# Nanobody mutations at the interface with ParA

Target, the chromosome partitioning protein ParA from Aeromonas: MVVAHSKGGTGKTTAAVQLAGEMGITTLVDLDRHLCLATMNELRPDDMKWRLHSNVTGEQLAALIESDQDLLIDCGGYDSNLTRAAIAYSDIVICPANDDITELRGLVAFNDTLAEIEREYDLEQPLMGHVLTAKTHPSRRDFSRLTDAVASLPHLTMLTSKLSRRNDFGIMMDAGLGVTERTATAHSEAGKEVKALATEVMGILNS

Starting nanobody, numbered sequentially along the chain: QVQLQESGGGLVQPGGSLRLSCAASGTISDIEWMGWYRQAPGKERELVASIFDDGTALYAESVEGRFTISRDNVKNTLYLQMNSLKPEDTAMYYCRDYDSDSWGQGTQVTVSS

Structure prediction before any mutation:
Amino acid sequence: MVVAHSKGGTGKTTAAVQLAGEMGITTLVDLDRHLCLATMNELRPDDMKWRLHSNVTGEQLAALIESDQDLLIDCGGYDSNLTRAAIAYSDIVICPANDDITELRGLVAFNDTLAEIEREYDLEQPLMGHVLTAKTHPSRRDFSRLTDAVASLPHLTMLTSKLSRRNDFGIMMDAGLGVTERTATAHSEAGKEVKALATEVMGILNS
Amino acid sequence: QVQLQESGGGLVQPGGSLRLSCAASGTISDIEWMGWYRQAPGKERELVASIFDDGTALYAESVEGRFTISRDNVKNTLYLQMNSLKPEDTAMYYCRDYDSDSWGQGTQVTVSS
Repeated sequence: MVVAHSKGGTGKTTAAVQLAGEMGITTLVDLDRHLCLATMNELRPDDMKWRLHSNVTGEQLAALIESDQDLLIDCGGYDSNLTRAAIAYSDIVICPANDDITELRGLVAFNDTLAEIEREYDLEQPLMGHVLTAKTHPSRRDFSRLTDAVASLPHLTMLTSKLSRRNDFGIMMDAGLGVTERTATAHSEAGKEVKALATEVMGILNS
Repeated sequence: QVQLQESGGGLVQPGGSLRLSCAASGTISDIEWMGWYRQAPGKERELVASIFDDGTALYAESVEGRFTISRDNVKNTLYLQMNSLKPEDTAMYYCRDYDSDSWGQGTQVTVSS
């Protein structure tokens, strides 16, 4: 079960859509108040529709978690009993962020939330969020603000992958498809970033 | 452009305490995030602690519980209270303003018996 969490706007939805597409995850849960995945699912071709669960109750979420299926849950940036349960039972938590000060403050708050969830659920292993560098210029090489902040946060760790600010990621708003789900963009620089991210995530899941 | 000046370093015995200060001056608008780094001889510069303008503080694991970072937003001054000092804390200590990416010249801390 993969959980995406971010206070950033389209950064979290972009990561969820791109990962679902490349990893072949077709059952999604949208816990975000804005329900952006539902809008995108309406755009998708009929033969590519997700099994999308929106406005779920706690009982419905529990049933989905227990169903032993590949599941992607978009928590958004909102802290709730539902998002905490999704995080507590997840196999991996992905946190898209850039190094804007507002994003860094959001990571501090999320680190505290992860510590609280670990205690509340009496988890045997440390609960970790995996920070995905997102929405930065493709030529950028200095991420020391982000990596320094994360190094000081015991429940967060950096992914080596990134999803840069690229026009090809914007296309998903037109068709509801990830860049690797479209022939025109699958081999683009955006497509390479998504494939690298999915490979890294699968590596963590299989470790 | 922001200028940063560190002070308060010196020689201290193990178990002792020092308080570092960093005064910010120049073209100061809103300084939202500042930090302390250190560099020991032959090692890379490392983050020690950082603090946001709302008082939220972050620490490296090696100093947590011994060091306290604080700031005075009126004076634009950053502080580092260093207690229970160890020989491993010996380094040049630098102040950083993340907003302007400005660095001070550093102040030496030496912990030796």

All structures and binding outcomes described here are computed, not measured.

1. D53M with L58R gives a large predicted loss against the starting nanobody, our first reference. In CDR2, Asp53 forms a salt bridge with target Arg105, and Leu58 packs against target Val108 and Ser152. The mutant has no reliable pose. Removing the acid and bringing a charge to a largely nonpolar contact could each be responsible.

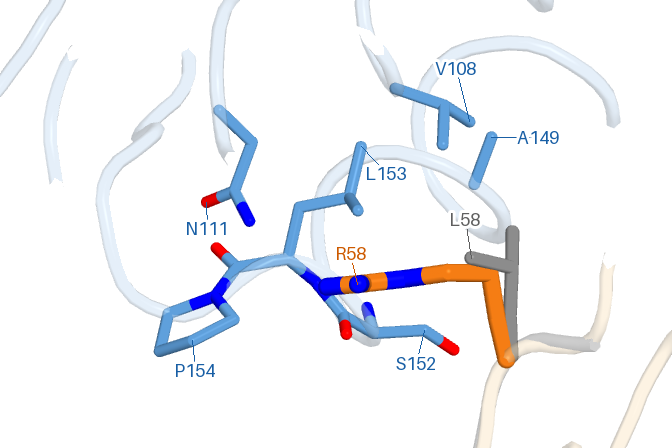
L58R, laid onto the reference pose near target Val108, Ala149, Ser152 and Leu153, with the old side chain gray, the new one orange and target residues blue. Throughout, dashed lines are the polar contacts of just the one model drawn; a bond that most other predictions lack is treated as absent in the text.

2. With E32M and Y59S, predicted affinity is much lower. Glu32 in CDR1 lies against target Ile101 and pairs with target Arg105, whereas Tyr59 in CDR2 only grazes target Ser152. The model cannot place this mutant with confidence. The missing charge at 32 is the likelier cause, although the mutations are not separated.

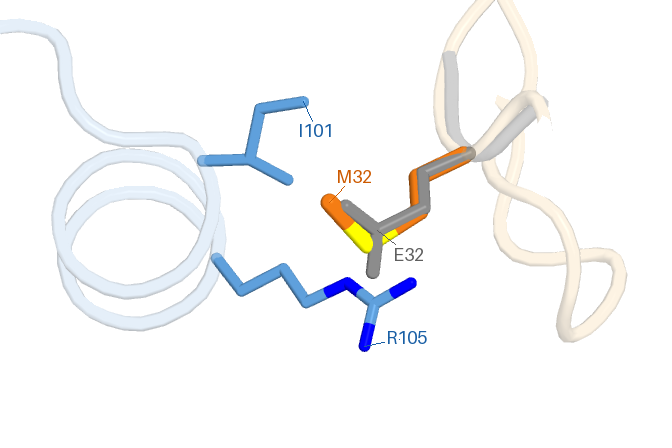
E32M beside target Ile101 and Arg105.

3. The modelled interface deteriorates sharply with F52V and R96Y. Phe52 in CDR2 covers target Ile101, Arg105 and Val108, while Arg96 in CDR3 makes a salt bridge with target Asp148. Valine has less reach than phenylalanine and tyrosine lacks arginine's charge, so either might explain why no dependable pose emerges.

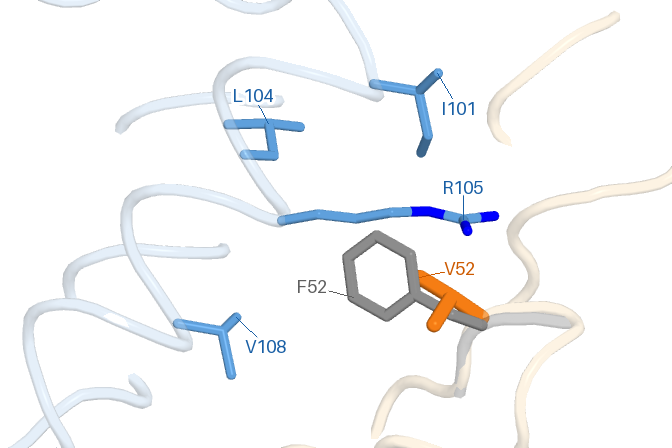
F52V, laid onto the reference pose, with target Ile101, Leu104, Arg105 and Val108.

4. W33Y produces a predicted gain and becomes the reference. In CDR1, Trp33 contacts target Ile101, Leu104 and Ala149; tyrosine keeps the isoleucine and leucine. Nanobody Phe52 now reaches target Leu104, Asp54 pairs with target Arg105, and Asp99 meets target Ile101. Nanobody Leu58 loses target Ser152, and Arg96 loses its salt bridge. The smaller ring may let neighboring side chains settle more closely.

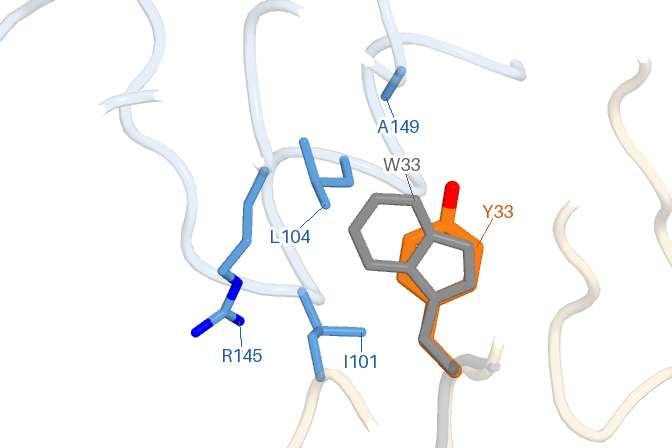
W33Y among target Ile101, Leu104, Arg145 and Ala149.

5. The mutant carrying T56S and D99E is less likely to bind, by the model. At 56 in CDR2, a faint contact with target Val108 disappears. At 99 in CDR3, packing against target Ile101 gives way to glancing contacts with it and target Arg145. Nanobody Arg96 regains target Asp148, but Glu32 loses its salt bridge to target Arg105, apparently a poor exchange.

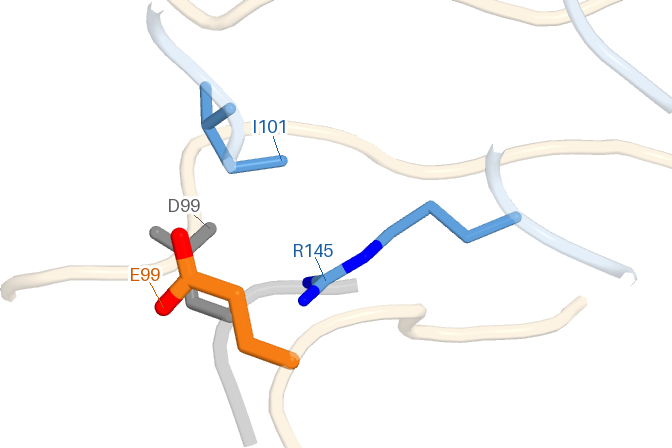
D99E near target Ile101 and Arg145.

6. L58I and Y98H together raise predicted affinity, and both enter the reference. Where Leu58 contacts only target Val108, isoleucine also reaches target Ala149 and Leu153. In CDR3, histidine preserves Tyr98's packing and backbone hydrogen bond with target Arg145. Broader hydrophobic contact at 58 plausibly helps, though it is not tested alone. The gain comes despite framework Tyr37 leaving target Asp148 and nanobody Asp99 no longer packing against target Ile101.

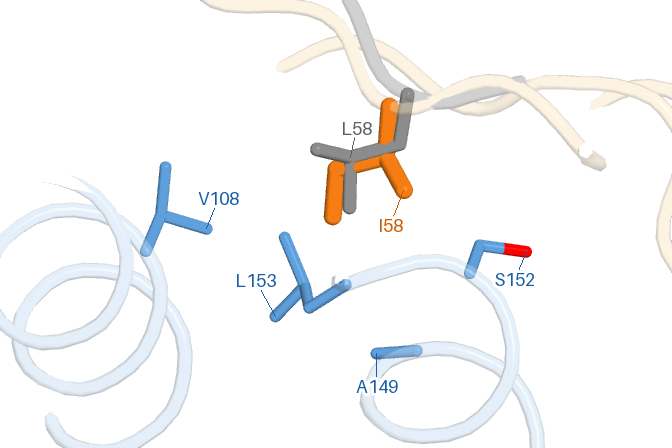
L58I with target Val108, Ala149, Ser152 and Leu153.

7. Combining R96Y with H98P causes a steep predicted loss. Nanobody Arg96 only brushes target Ser144 in the reference, but His98 both packs against target Arg145 and hydrogen-bonds to it through the backbone. No convincing pose remains. Proline lacks an amide hydrogen and restricts the backbone, which could disrupt that arrangement; R96Y may also contribute.

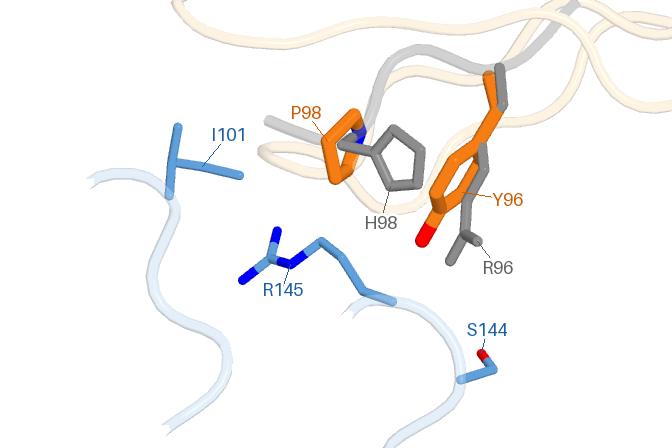
H98P and R96Y near target Ile101, Ser144 and Arg145.

8. Y33E with F52Y is far less likely to bind, by the model. In the reference, Tyr33 rests on target Ile101, Leu104 and Arg145, and Phe52 on target Ile101, Leu104, Arg105 and Val108. The mutant's placement is uncertain. Both mutations add polar groups to a largely hydrophobic patch, where burying them is probably costly.

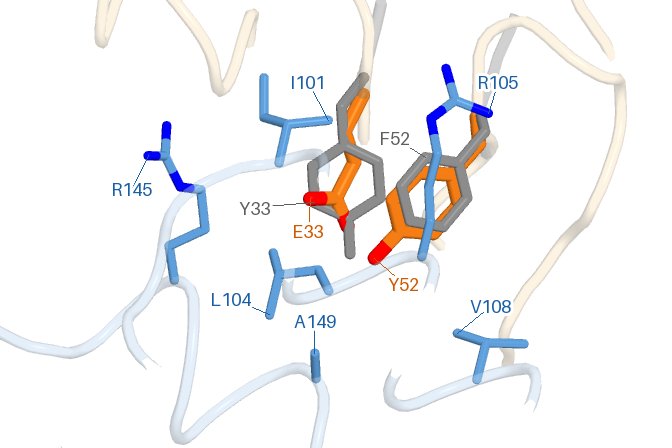
F52Y and Y33E, laid onto the reference pose, with target Ile101, Leu104, Arg105, Val108 and Arg145.

9. For Y33W and Y59M, the modelled interface deteriorates greatly. Tryptophan keeps target Leu104 and Arg145 but trades Ile101 for Asp148 and Ala149, while Met59 loses tyrosine's light touch on target Ser152. Nanobody Asp54, Thr56 and Arg96 gain contacts, yet Glu32 loses its salt bridge, Leu47 its packing on target Asp148, and His98 its backbone hydrogen bond. Together with mutant 4, this suggests that the bulkier ring shifts the interface unfavorably.

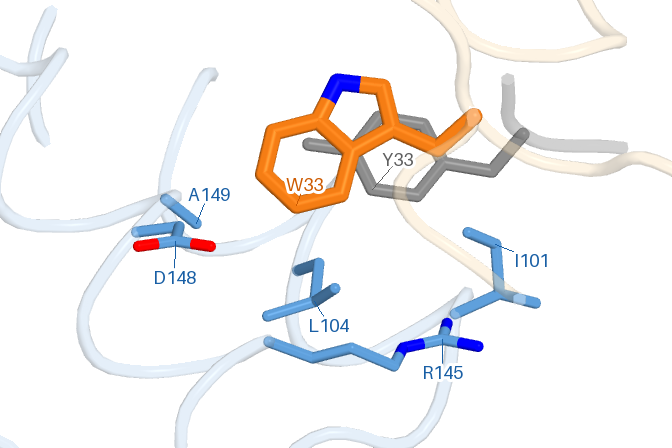
Y33W among target Ile101, Leu104, Arg145, Asp148 and Ala149.

10. Predicted affinity is higher with Y59V and H98F, and this mutant becomes the reference. Val59, like tyrosine, scarcely meets target Ser152, and Phe98 retains histidine's packing and backbone hydrogen bond with target Arg145. The new contacts lie elsewhere: nanobody Tyr37 again packs against and hydrogen-bonds to target Asp148, and Arg96 hydrogen-bonds to target Ser144. These may account for the gain, but neither mutation can be credited alone.

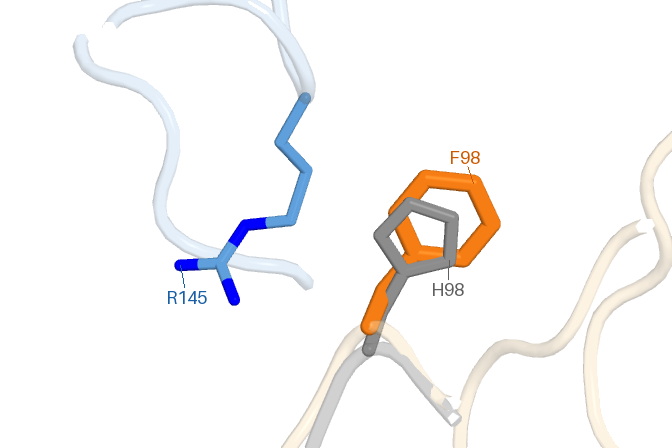
H98F beside target Arg145.

11. E32D plus D53Q brings a predicted loss. Although shorter than glutamate, nanobody Asp32 still contacts target Ile101 and pairs with target Arg105. Neutral Gln53, however, gives up aspartate's salt bridge and hardly reaches that arginine. The contacts therefore point to the lost charge at 53 as the more probable cause.

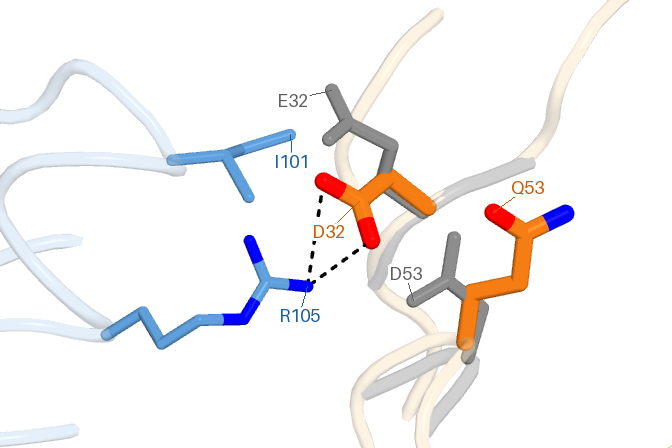
E32D and D53Q with target Ile101 and Arg105.

12. F52E alone makes predicted affinity much lower. The nanobody loses the ring spanning target Ile101, Leu104, Arg105 and Val108, and no trustworthy pose is found. Glutamate could in principle pair with the arginine, but this position appears to need a broad nonpolar surface, consistent with the losses in mutants containing valine or tyrosine here.

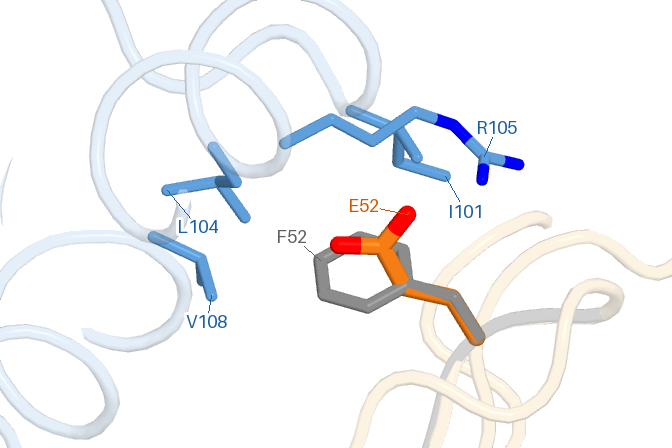
F52E, laid onto the reference pose, with target Ile101, Leu104, Arg105 and Val108.

13. A large predicted loss follows F98Y and D99N. Nanobody Tyr98 still lies against target Arg145 but lacks the backbone hydrogen bond, while Asn99 remains as peripheral as aspartate. Nanobody Glu32 loses its salt bridge and Arg96 its hydrogen bond. Tyr98 supports the backbone bond in the starting nanobody, so the contacts do not show why these small mutations cost so much here.

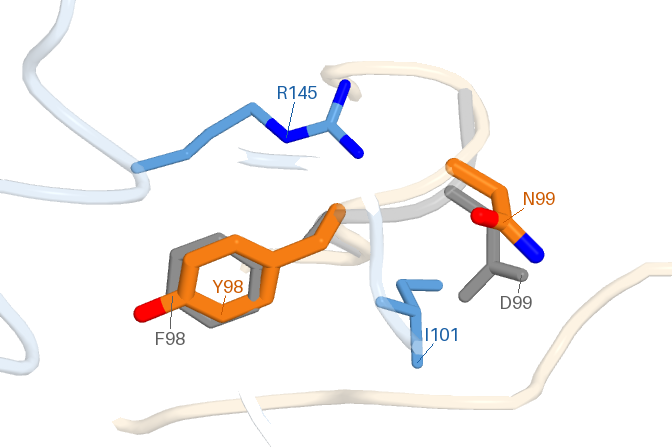
F98Y and D99N near target Ile101 and Arg145.

14. With Y33E by itself, the nanobody is much less likely to bind, by the model. Tyrosine's ring no longer covers target Ile101, Leu104 and Arg145, and the pose is unresolved. A charged side chain seems a poor substitute for aromatic packing. This mutation could suffice to explain mutant 8, leaving the effect of F52Y unknown.

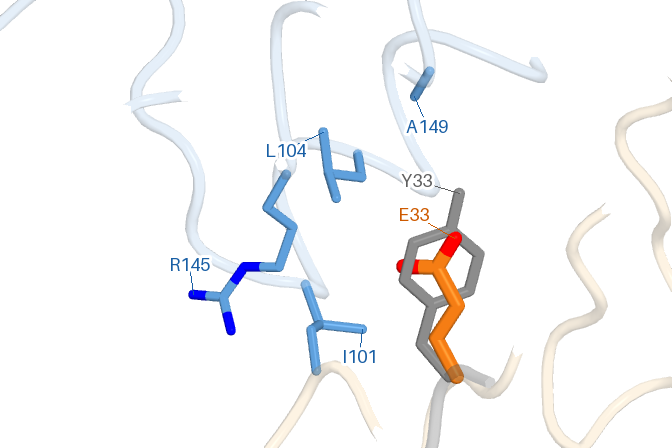
Y33E, laid onto the reference pose, with target Ile101, Leu104, Arg145 and Ala149.

15. The modelled interface deteriorates severely with Y33T and D53S. Threonine is probably too short to reproduce Tyr33's packing across target Ile101, Leu104 and Arg145, and serine cannot replace Asp53's salt bridge to target Arg105. With no credible pose, their contributions cannot be told apart.

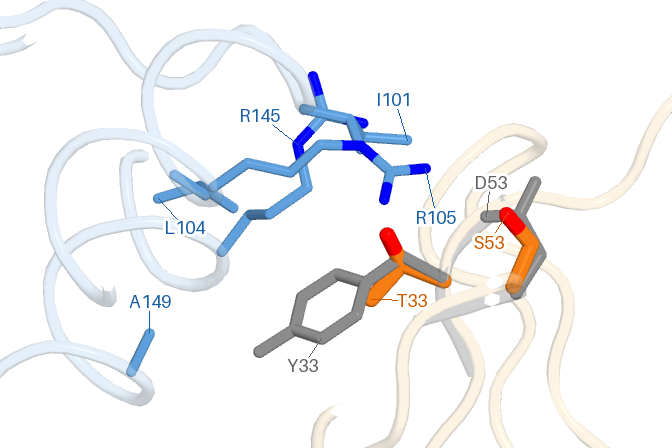
Y33T and D53S, laid onto the reference pose, with target Ile101, Leu104, Arg105 and Arg145.

16. F98D results in a large predicted loss. Nanobody Asp98 still packs against target Arg145 and even forms a salt bridge with it. However, the backbone hydrogen bond disappears, as does nanobody Arg96's bond to target Ser144. The new charge pair apparently cannot compensate for the ring and the loop geometry it helps to support.

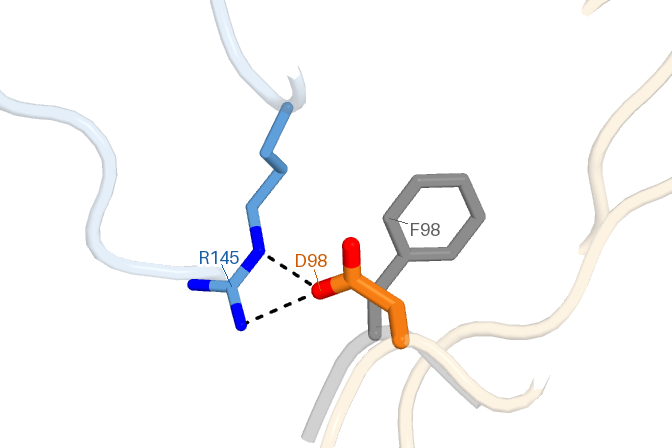
F98D beside target Arg145.

The best design overall is mutant 10, which differs from the start by W33Y, L58I, Y59V and Y98F. Its predicted affinity is much higher than the starting nanobody's, and its interface is modelled with confidence.

Final sequence: QVQLQESGGGLVQPGGSLRLSCAASGTISDIEYMGWYRQAPGKERELVASIFDDGTAIVAESVEGRFTISRDNVKNTLYLQMNSLKPEDTAMYYCRDFDSDSWGQGTQVTVSS

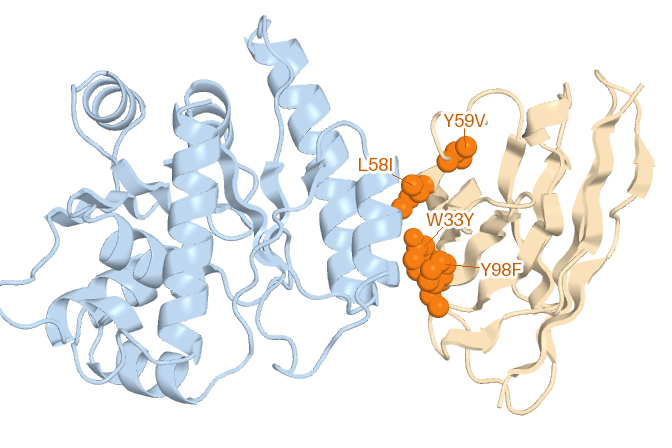
The final complex, with the target pale blue, the nanobody pale orange and side chains that differ from the start as orange spheres.

For this target, the predictions favor hydrophobic packing bordered by acidic side chains. Nanobody Tyr33 and Phe52 cover the helical patch around target Ile101 and Leu104, and Ile58 extends the nonpolar contact to target Val108, Ser152 and Leu153. Acids at nanobody positions 32, 53 and 54 pair with target Arg105. Target Arg145 is best met by a ring at nanobody position 98, here phenylalanine, with the backbone hydrogen bond intact. Nanobody Tyr37 and Leu47 contact target Asp148, and Arg96 hydrogen-bonds to target Ser144.

The predictions disfavor acids at nanobody positions 33, 52 and 98, even though each lies beside a target arginine, and they prefer tyrosine to tryptophan at 33. On the weaker evidence of paired mutations, they also argue against neutralizing 32 or 53, shrinking the rings at 33 or 52, and introducing arginine at 58, tyrosine at 96 or proline at 98. Nanobody Asp101 remains close to the like-charged target Asp142, a possible repulsion that no mutant tests.